# Substitutions in a minibinder against a Hyphomicrobiales thermonuclease family protein

The target was a thermonuclease family protein from Hyphomicrobiales.

Target sequence: MPATGARDDDQSKFLPFPSEAQFETGDTWISSGRRYRLYGLQSCLRGTNITVSAGVVRDCGELDLIMVQALIRDTRPVCATIKDLDQNNAVVACQTTTGQHRYDLATYMIAQGWGFAAVDGAGRLIVPGYRTAEEAARSARAGLWAYPDMPHPVAFLTQQARTQR

Starting binder sequence: DELEEMIMIMIIQFRPLSEGYKEAKESGNKKLMKLVEDVAEEEMKESPKELKEISNEEEKEEFKAVLDEFKNEFKELMKQ

Here is the predicted structure of the unmutated complex.
């Protein structure tokens, strides 16, 4: 098959999401001793809080993690390694398999309000198209965007970096 | 290997834009359509620095062909 790149023609690189994955955060998991991070996506941070109803506060990273696991169970994604960072760390891209067509998992998570468009060390979007999925989620008040005090993880990390020397 | 990595990243860059545009159009969200158009046009105007890093002319032509296919796909989407 021609490698036009516009299709999922190179399916041999995609493997099922590991059933034994142990999630550290909504964007990071451990499987068979290796850490995997989803390309271009930032999950909400552990140690930050959201008010989910009057008088009820939840850890944003923990809620995000729970919902991402449900999404992954429901979409049964397949994943391919984009880059091995070192022997124990890799960056991957994943696609859903439970719909009529393969769909980018990160885009789906962001559009559902359980992920955010990540930035690099210079503050530039890693995947500019994820910003458009994030705006769709924000305008629909999807997922974490339903909570007005949600501490946006990219804004939080950016502010934290500015206060460190 | 590096070419395949570059093409995979290109797919990730463009496919969310095409899918997002279709969804915004179906929902009548003109503000979101404009955002997607602006992001896509900026991505299409930039000369990929990856092209300069590919020394093999056949591989460079393959990368260009895939890139052109995505650009044309999005342009056709905007015409509808």
């Amino acid at each position: 098959m021609p490698a036009t790149g516009a299709r999922d023609d190179d399916q041999s690189k995609f493997l099922p999401f590991p059933s034994e994955a142990q999630f550290e955060t909504g964007d990071t998991w451990i499987s068979s001793g290796r850490r995997y991070r989803l390309y271009g996506l930032q999950s909400c941070l552990r140690g930050t809080n959201i008010t989910v109803s009057a008088g009820v506060v939840r850890d944003c990273g923990e809620l995000d993690l729970i919902m991402v696991q449900a999404l992954i169970r429901d979409t049964r994604p397949v994943c391919a390694t984009i880059k091995d960072l070192d022997q124990n760390n890799a960056v991957v891209a994943c696609q859903t398999t439970t719909g009529q067509h393969r769909y980018d998992l990160a885009t789906y998570m962001i559009a559902q309000g359980w992920g955010f468009a990540a930035v690099d060390g210079a503050g530039r979007l890693i995947v500019p198209g994820y910003r458009t999925a994030e705006e769709a989620a924000r305008s629909a008040r999807a997922g974490l965007w339903a909570y007005p005090d949600m501490p946006h993880p990219v804004a939080f990390l950016t502010q934290q970096a500015r206060t460190q020397r | 290997d590096e070419l395949e990595e570059m093409i995979m990243i290109m797919i990730i860059q463009f496919r969310p834009l095409s899918e997002g545009y279709k969804e915004a159009k179906e929902s009548g969200n003109k503000k979101l359509m404009k955002l997607v158009e602006d992001v896509a046009e900026e991505e299409m105007k930039e000369s990929p620095k990856e092209l300069k890093e590919i020394s093999n002319e056949e591989e460079k032509e393959e990368f260009k062909a895939v890139l052109d296919e995505f650009k044309n796909e999005f342009k056709e989407l905007m015409k509808q």

All structures and binding outcomes described here were predicted, and none was measured.

## 1. P16S and E26K

The binder substitutions P16S and E26K, both in helix 1, were computed to be favorable relative to the starting sequence and gave the new working design. P16 had rested against target G129 and Y130. Serine kept these contacts and added hydrogen bonds to target T107 and the G129 backbone, although binder Q13 and E23 lost hydrogen bonds. Position 26 made no stable contact, so replacing a helix-straining proline with a small hydrogen-bonding residue was the likelier cause, though it was not isolated.

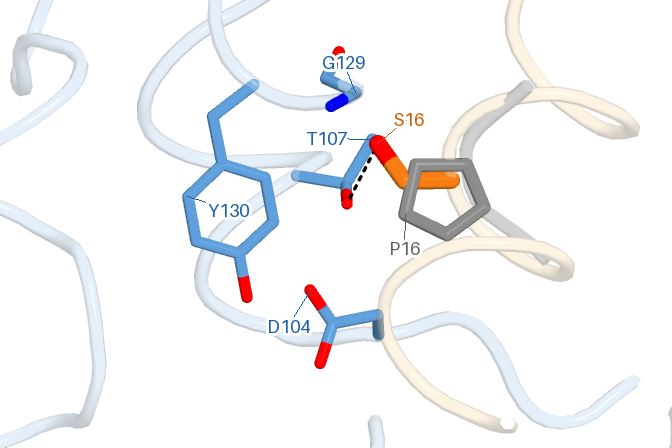
P16S beside target D104, T107, G129 and Y130, with the old side chain in gray, the new in orange and target residues in blue. In every panel, a dashed line is a polar contact in that particular model; only those that persist from model to model count as bonds in the text.

## 2. I12V

Shortening a helix 1 side chain with I12V was computed to be strongly unfavorable. Isoleucine had lain against target A93 and Y130, whereas valine only grazed A93. The binder shifted and its S16 lost its hydrogen bonds, suggesting that this hydrophobic patch needed the reach of isoleucine.

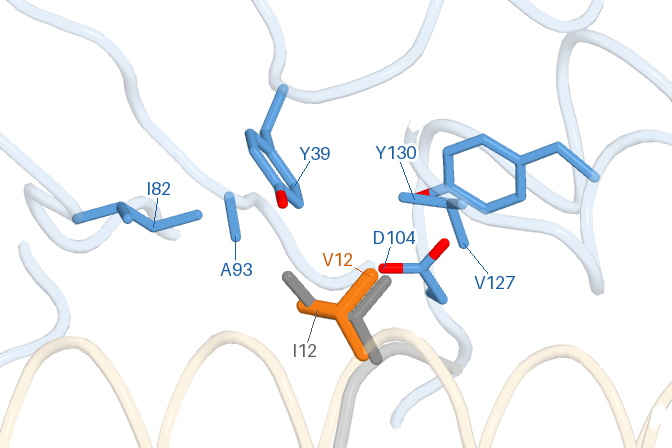
I12V among target Y39, I82, A93, D104, V127 and Y130.

## 3. L17K and L32V

Together, L17K in helix 1 and L32V in helix 2 were computed to be highly unfavorable. The leucines had covered target G129 and target E135 and A136, respectively. The variant could not be placed reliably; lost nonpolar coverage at either site may have been responsible.

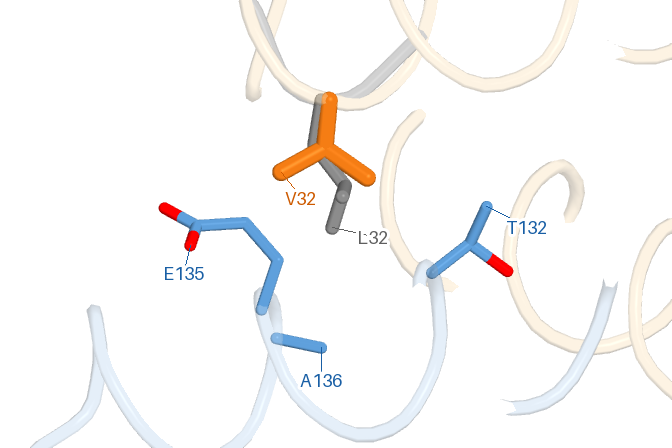
L32V, overlaid on the working design's pose, near target T132, E135 and A136.

## 4. L32H

On its own, L32H was computed to be strongly unfavorable. No dependable binding arrangement emerged. The polar, rigid imidazole was probably a poor replacement for leucine against the target helix bearing E135 and A136.

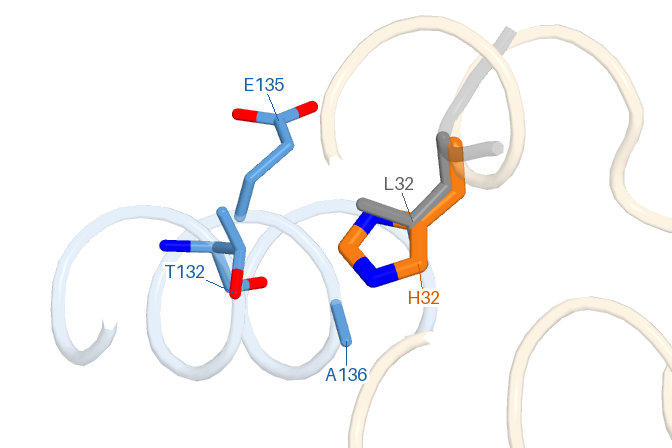
L32H beside target T132, E135 and A136.

## 5. S16N

The helix 1 substitution S16N was computed to be very unfavorable. Serine had fitted closely against target T107, G129 and Y130, while the asparagine variant had no trustworthy placement. An amide can also form hydrogen bonds, but it may have been too large for this site.

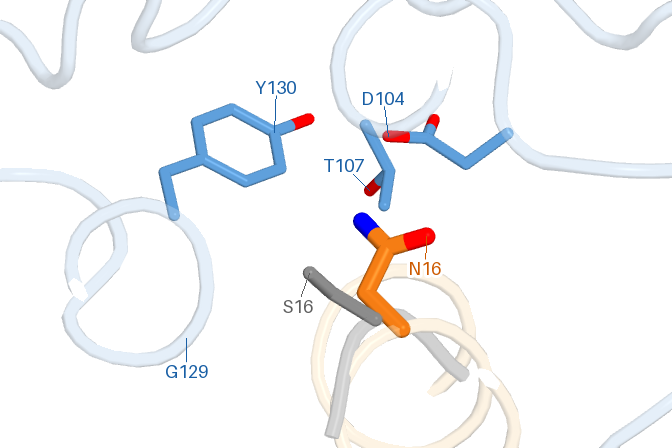
S16N, superimposed on the working design's pose, with target D104, T107, G129 and Y130.

## 6. I7D

Introducing an acid into helix 1 with I7D was computed to be unfavorable. Isoleucine had made no lasting target contact, and aspartate formed a salt bridge with target R7. However, binder S16 lost its hydrogen bonds to target T107 and G129. That loss, or the low helix propensity of aspartate, may have outweighed the new ion pair.

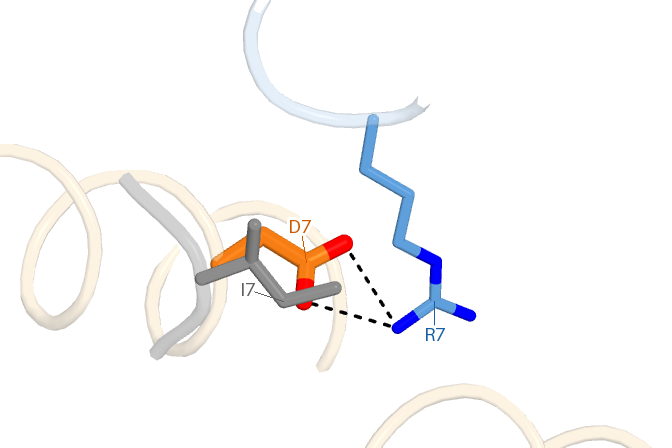
I7D next to target R7.

## 7. E19L and L35W

Combining E19L in helix 1 with L35W in helix 2 was computed to be strongly unfavorable. Binder E19 had leaned on target Y103, and binder L35 on target T132 and E135. Without a reliable model of the complex, the effect of removing the charge could not be separated from that of adding the indole.

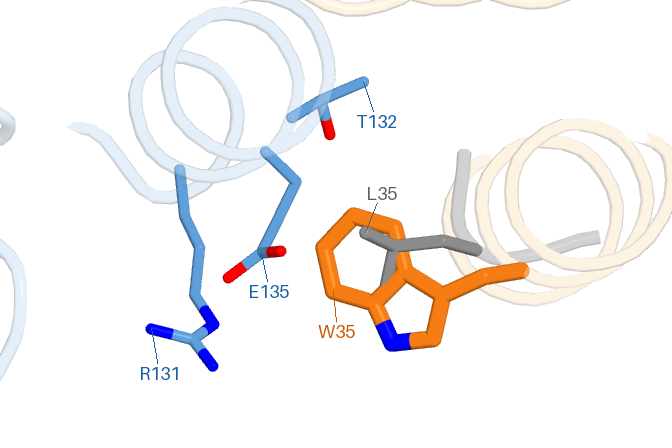
L35W near target R131, T132 and E135.

## 8. Q13E and L17F

The helix 1 pair Q13E and L17F was computed to be highly unfavorable. Glutamate only brushed target V127 and P128, where glutamine had sat closely, while phenylalanine kept the contact with target G129 and also reached P128. Binder I12 traded target Y130 for Y39 and I82, and binder S16 lost its hydrogen bonds. Either the charge or the ring could have disturbed the fit along this target segment.

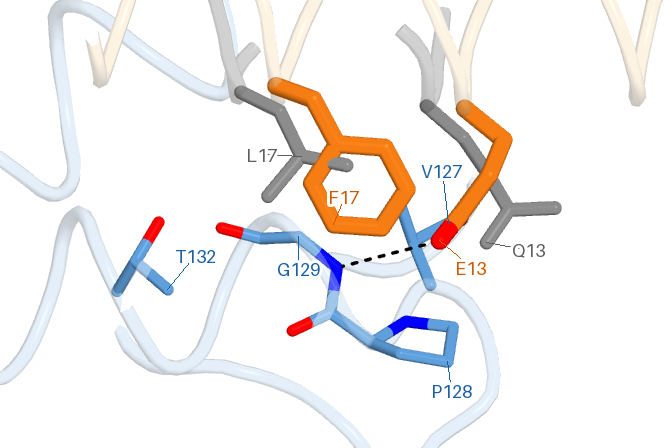
Q13E and L17F with target V127, P128, G129 and T132.

## 9. E19P

E19P, in helix 1, was computed to be strongly unfavorable. Glutamate had contacted target Y103, but the variant's position on the target was uncertain. Proline lacks a backbone amide hydrogen and plausibly distorted the helix.

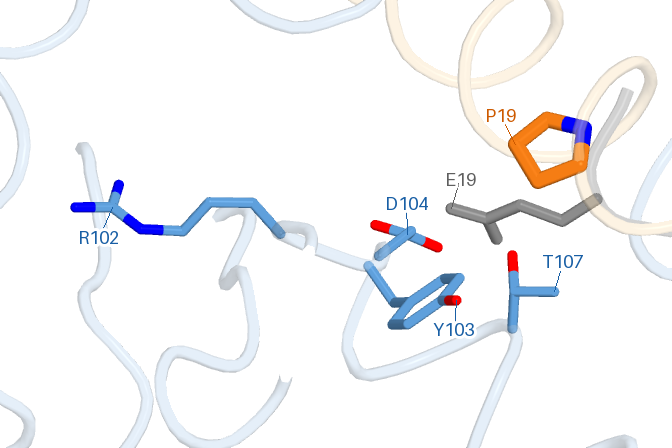
E19P, laid onto the working design's pose, near target R102, Y103, D104 and T107.

## 10. Q13I

A nonpolar replacement in helix 1, Q13I, was computed to be unfavorable. Isoleucine retained contact with target P128 but not V127. Binder E19 gained a hydrogen bond to the target D104 backbone, yet those of binder S16 were lost. The flexible, neutral glutamine appeared to suit this site better.

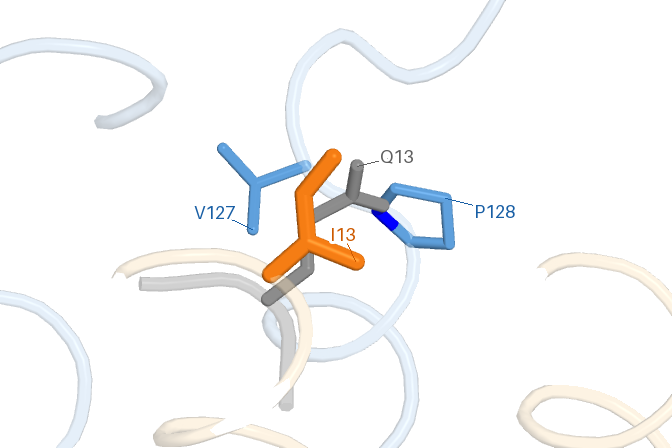
Q13I beside target V127 and P128.

## 11. G20T

Adding a side chain to helix 1 with G20T was computed to be favorable, and it entered the working design. Glycine had made no persistent contact, whereas threonine met target T132. Binder S16 lost its hydrogen bond to the target G129 backbone, but filling a gap and removing a flexible glycine probably more than compensated.

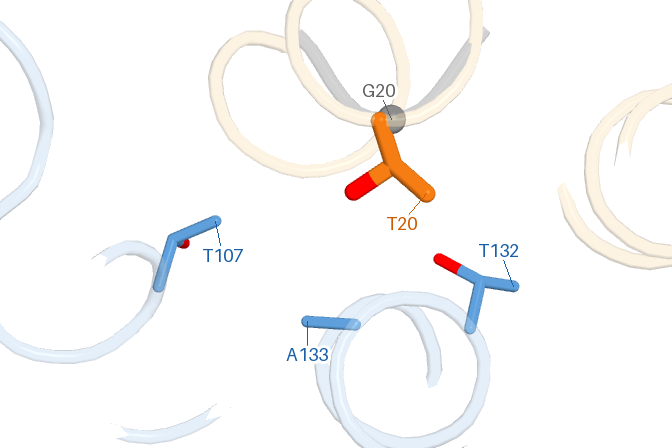
G20T with target T107, T132 and A133.

## 12. L35Y and E76D

L35Y in helix 2 and E76D in helix 3 were jointly computed to be very unfavorable. Binder L35 had lain against target T132 and E135, while binder E76 had no stable target contact. The variant could not be positioned with confidence, so contacts did not reveal which substitution was responsible.

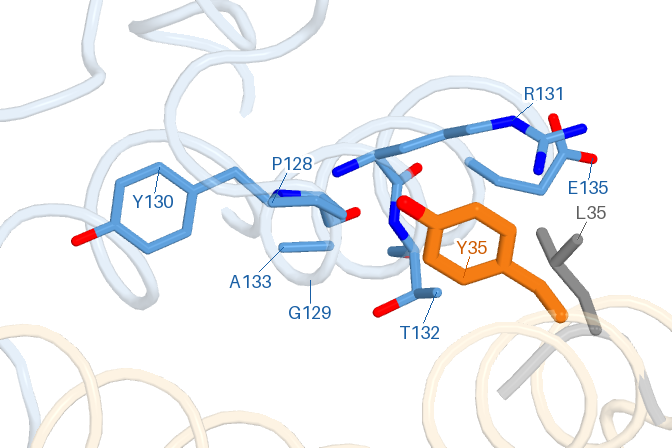
L35Y, overlaid on the working design's pose, with target P128, G129, Y130, R131, T132, A133 and E135.

## 13. I12T and L17A

Two smaller residues in helix 1, introduced by I12T and L17A, were computed to be strongly unfavorable. Isoleucine had spanned target I82, A93 and Y130, of which threonine kept only Y130. Alanine lost the leucine's contact with target G129, and the salt bridge from binder E62 to target R7 also disappeared. Reduced hydrophobic coverage was the likely cause.

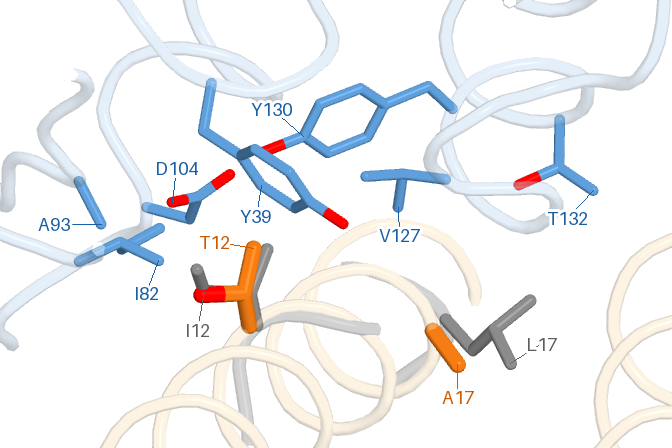
I12T and L17A among target Y39, I82, A93, D104, V127, Y130 and T132.

## 14. L17I and E62D

This step paired L17I in helix 1 with E62D in helix 3 and was computed to be unfavorable. Isoleucine preserved the contact with target G129, but aspartate lost the glutamate's salt bridge to target R7. Binder V39 and V66 also parted from target P128 and R7, respectively. The shorter acid may have lacked reach, although L17I could have contributed.

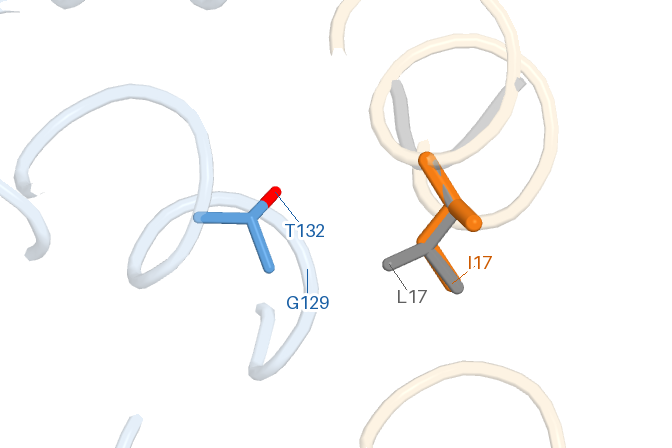
L17I near target G129 and T132.

## 15. R15M and L35Y

Together, R15M in helix 1 and L35Y in helix 2 were computed to be favorable, and both were carried forward. Arginine had only skimmed the target, whereas the flexible, nonpolar methionine settled against target Q95, Y103 and D104. Tyrosine kept the contacts with target T132 and E135 and added R131. This broader packing apparently outweighed the loss of the hydrogen bond from binder S16 to target T107. L35Y had also been part of step 12, so its own contribution remained unresolved.

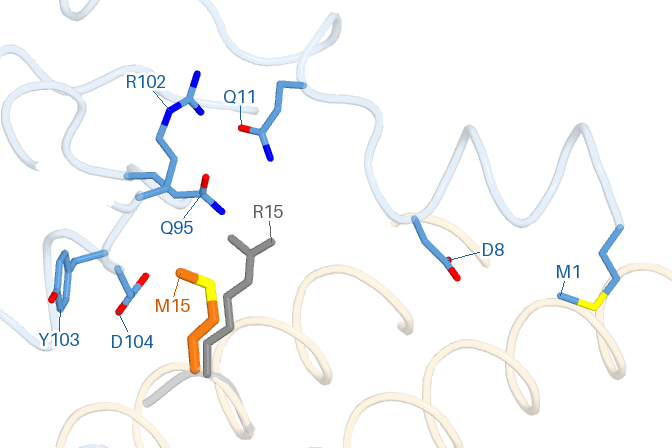
R15M with target M1, D8, Q11, Q95, R102, Y103 and D104.

## 16. M10L

M10L, in helix 1, was computed to be essentially neutral and was not retained. Neither methionine nor leucine engaged the target persistently, consistent with a conservative exchange outside the interface.

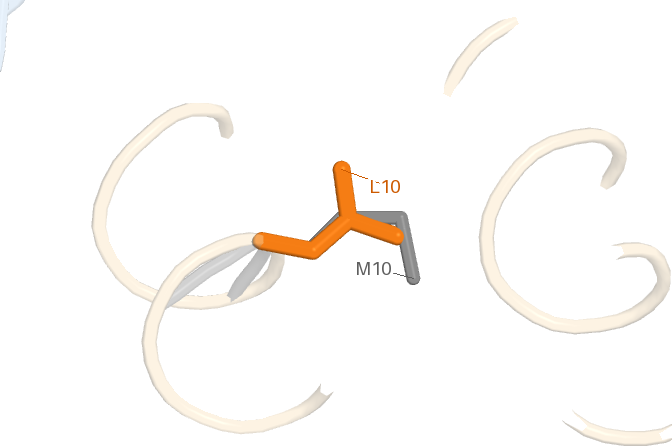
M10L, with no target residue close enough to be drawn.

## 17. S18I and E73Q

The combination of S18I in helix 1 and E73Q in helix 3 was computed to be about neutral, leaving the working design unchanged. Position 18 had no stable target contact before or after. Glutamine gained a hydrogen bond to the backbone of target M1, but a contact with a potentially mobile chain end may have been worth little.

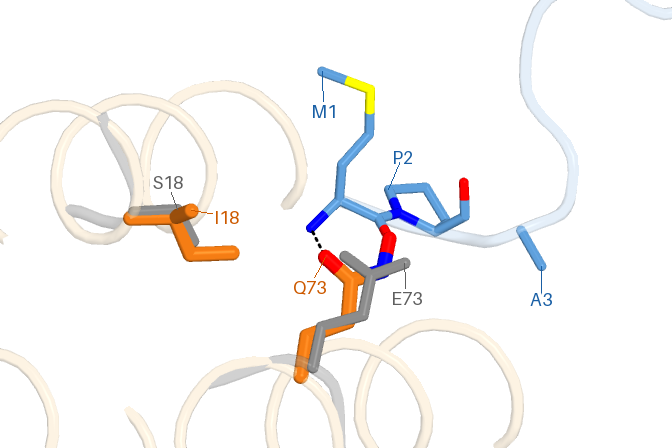
E73Q and S18I, shown with target M1, P2 and A3.

## Final design and target preferences

The best design overall carried R15M, P16S, G20T, E26K and L35Y. It was computed to be far more favorable than the starting binder, with a confidently predicted interface.

Final binder sequence: DELEEMIMIMIIQFMSLSETYKEAKKSGNKKLMKYVEDVAEEEMKESPKELKEISNEEEKEEFKAVLDEFKNEFKELMKQ

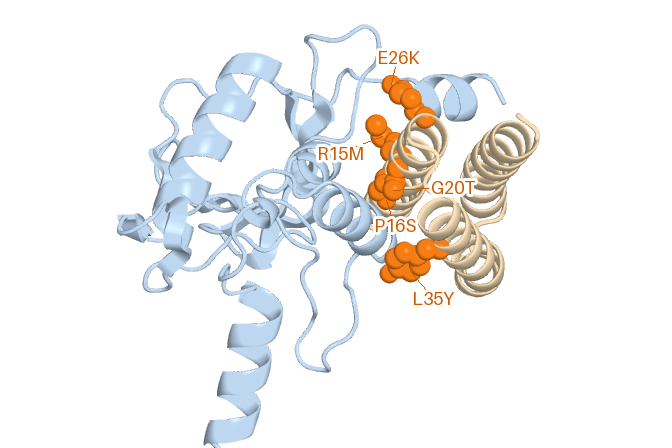
The final complex, with the target in pale blue, the binder in pale orange and side chains that differ from the start as orange spheres.

The predictions favored a binder whose helix 1 presented a largely hydrophobic face, with M8 and I9 at target I82, a full-length I12 at target A93, V127 and Y130, and L17 at target G129. Between and beside these, they favored a neutral Q13 near target V127, a small S16 beside target T107, E19 at target Y103 and D104, and T20 against target T132. Binder helix 2 covered the target helix from P128 to A136 through an aliphatic L32 together with Y35, V36 and V39. Binder M15, at target Q95, Y103 and D104, was supported only in combination with binder Y35. Acidic binder residues D1, E4 and E62 paired with target R7.

The predictions argued against shortening binder position 12, placing asparagine at 16 or histidine at 32, and putting proline in helix 1. Every replacement of binder L17 was also disfavored, though always alongside another substitution. Overall, close packing by suitably sized side chains appeared to matter more than an added salt bridge or hydrogen bond at the edge of the interface.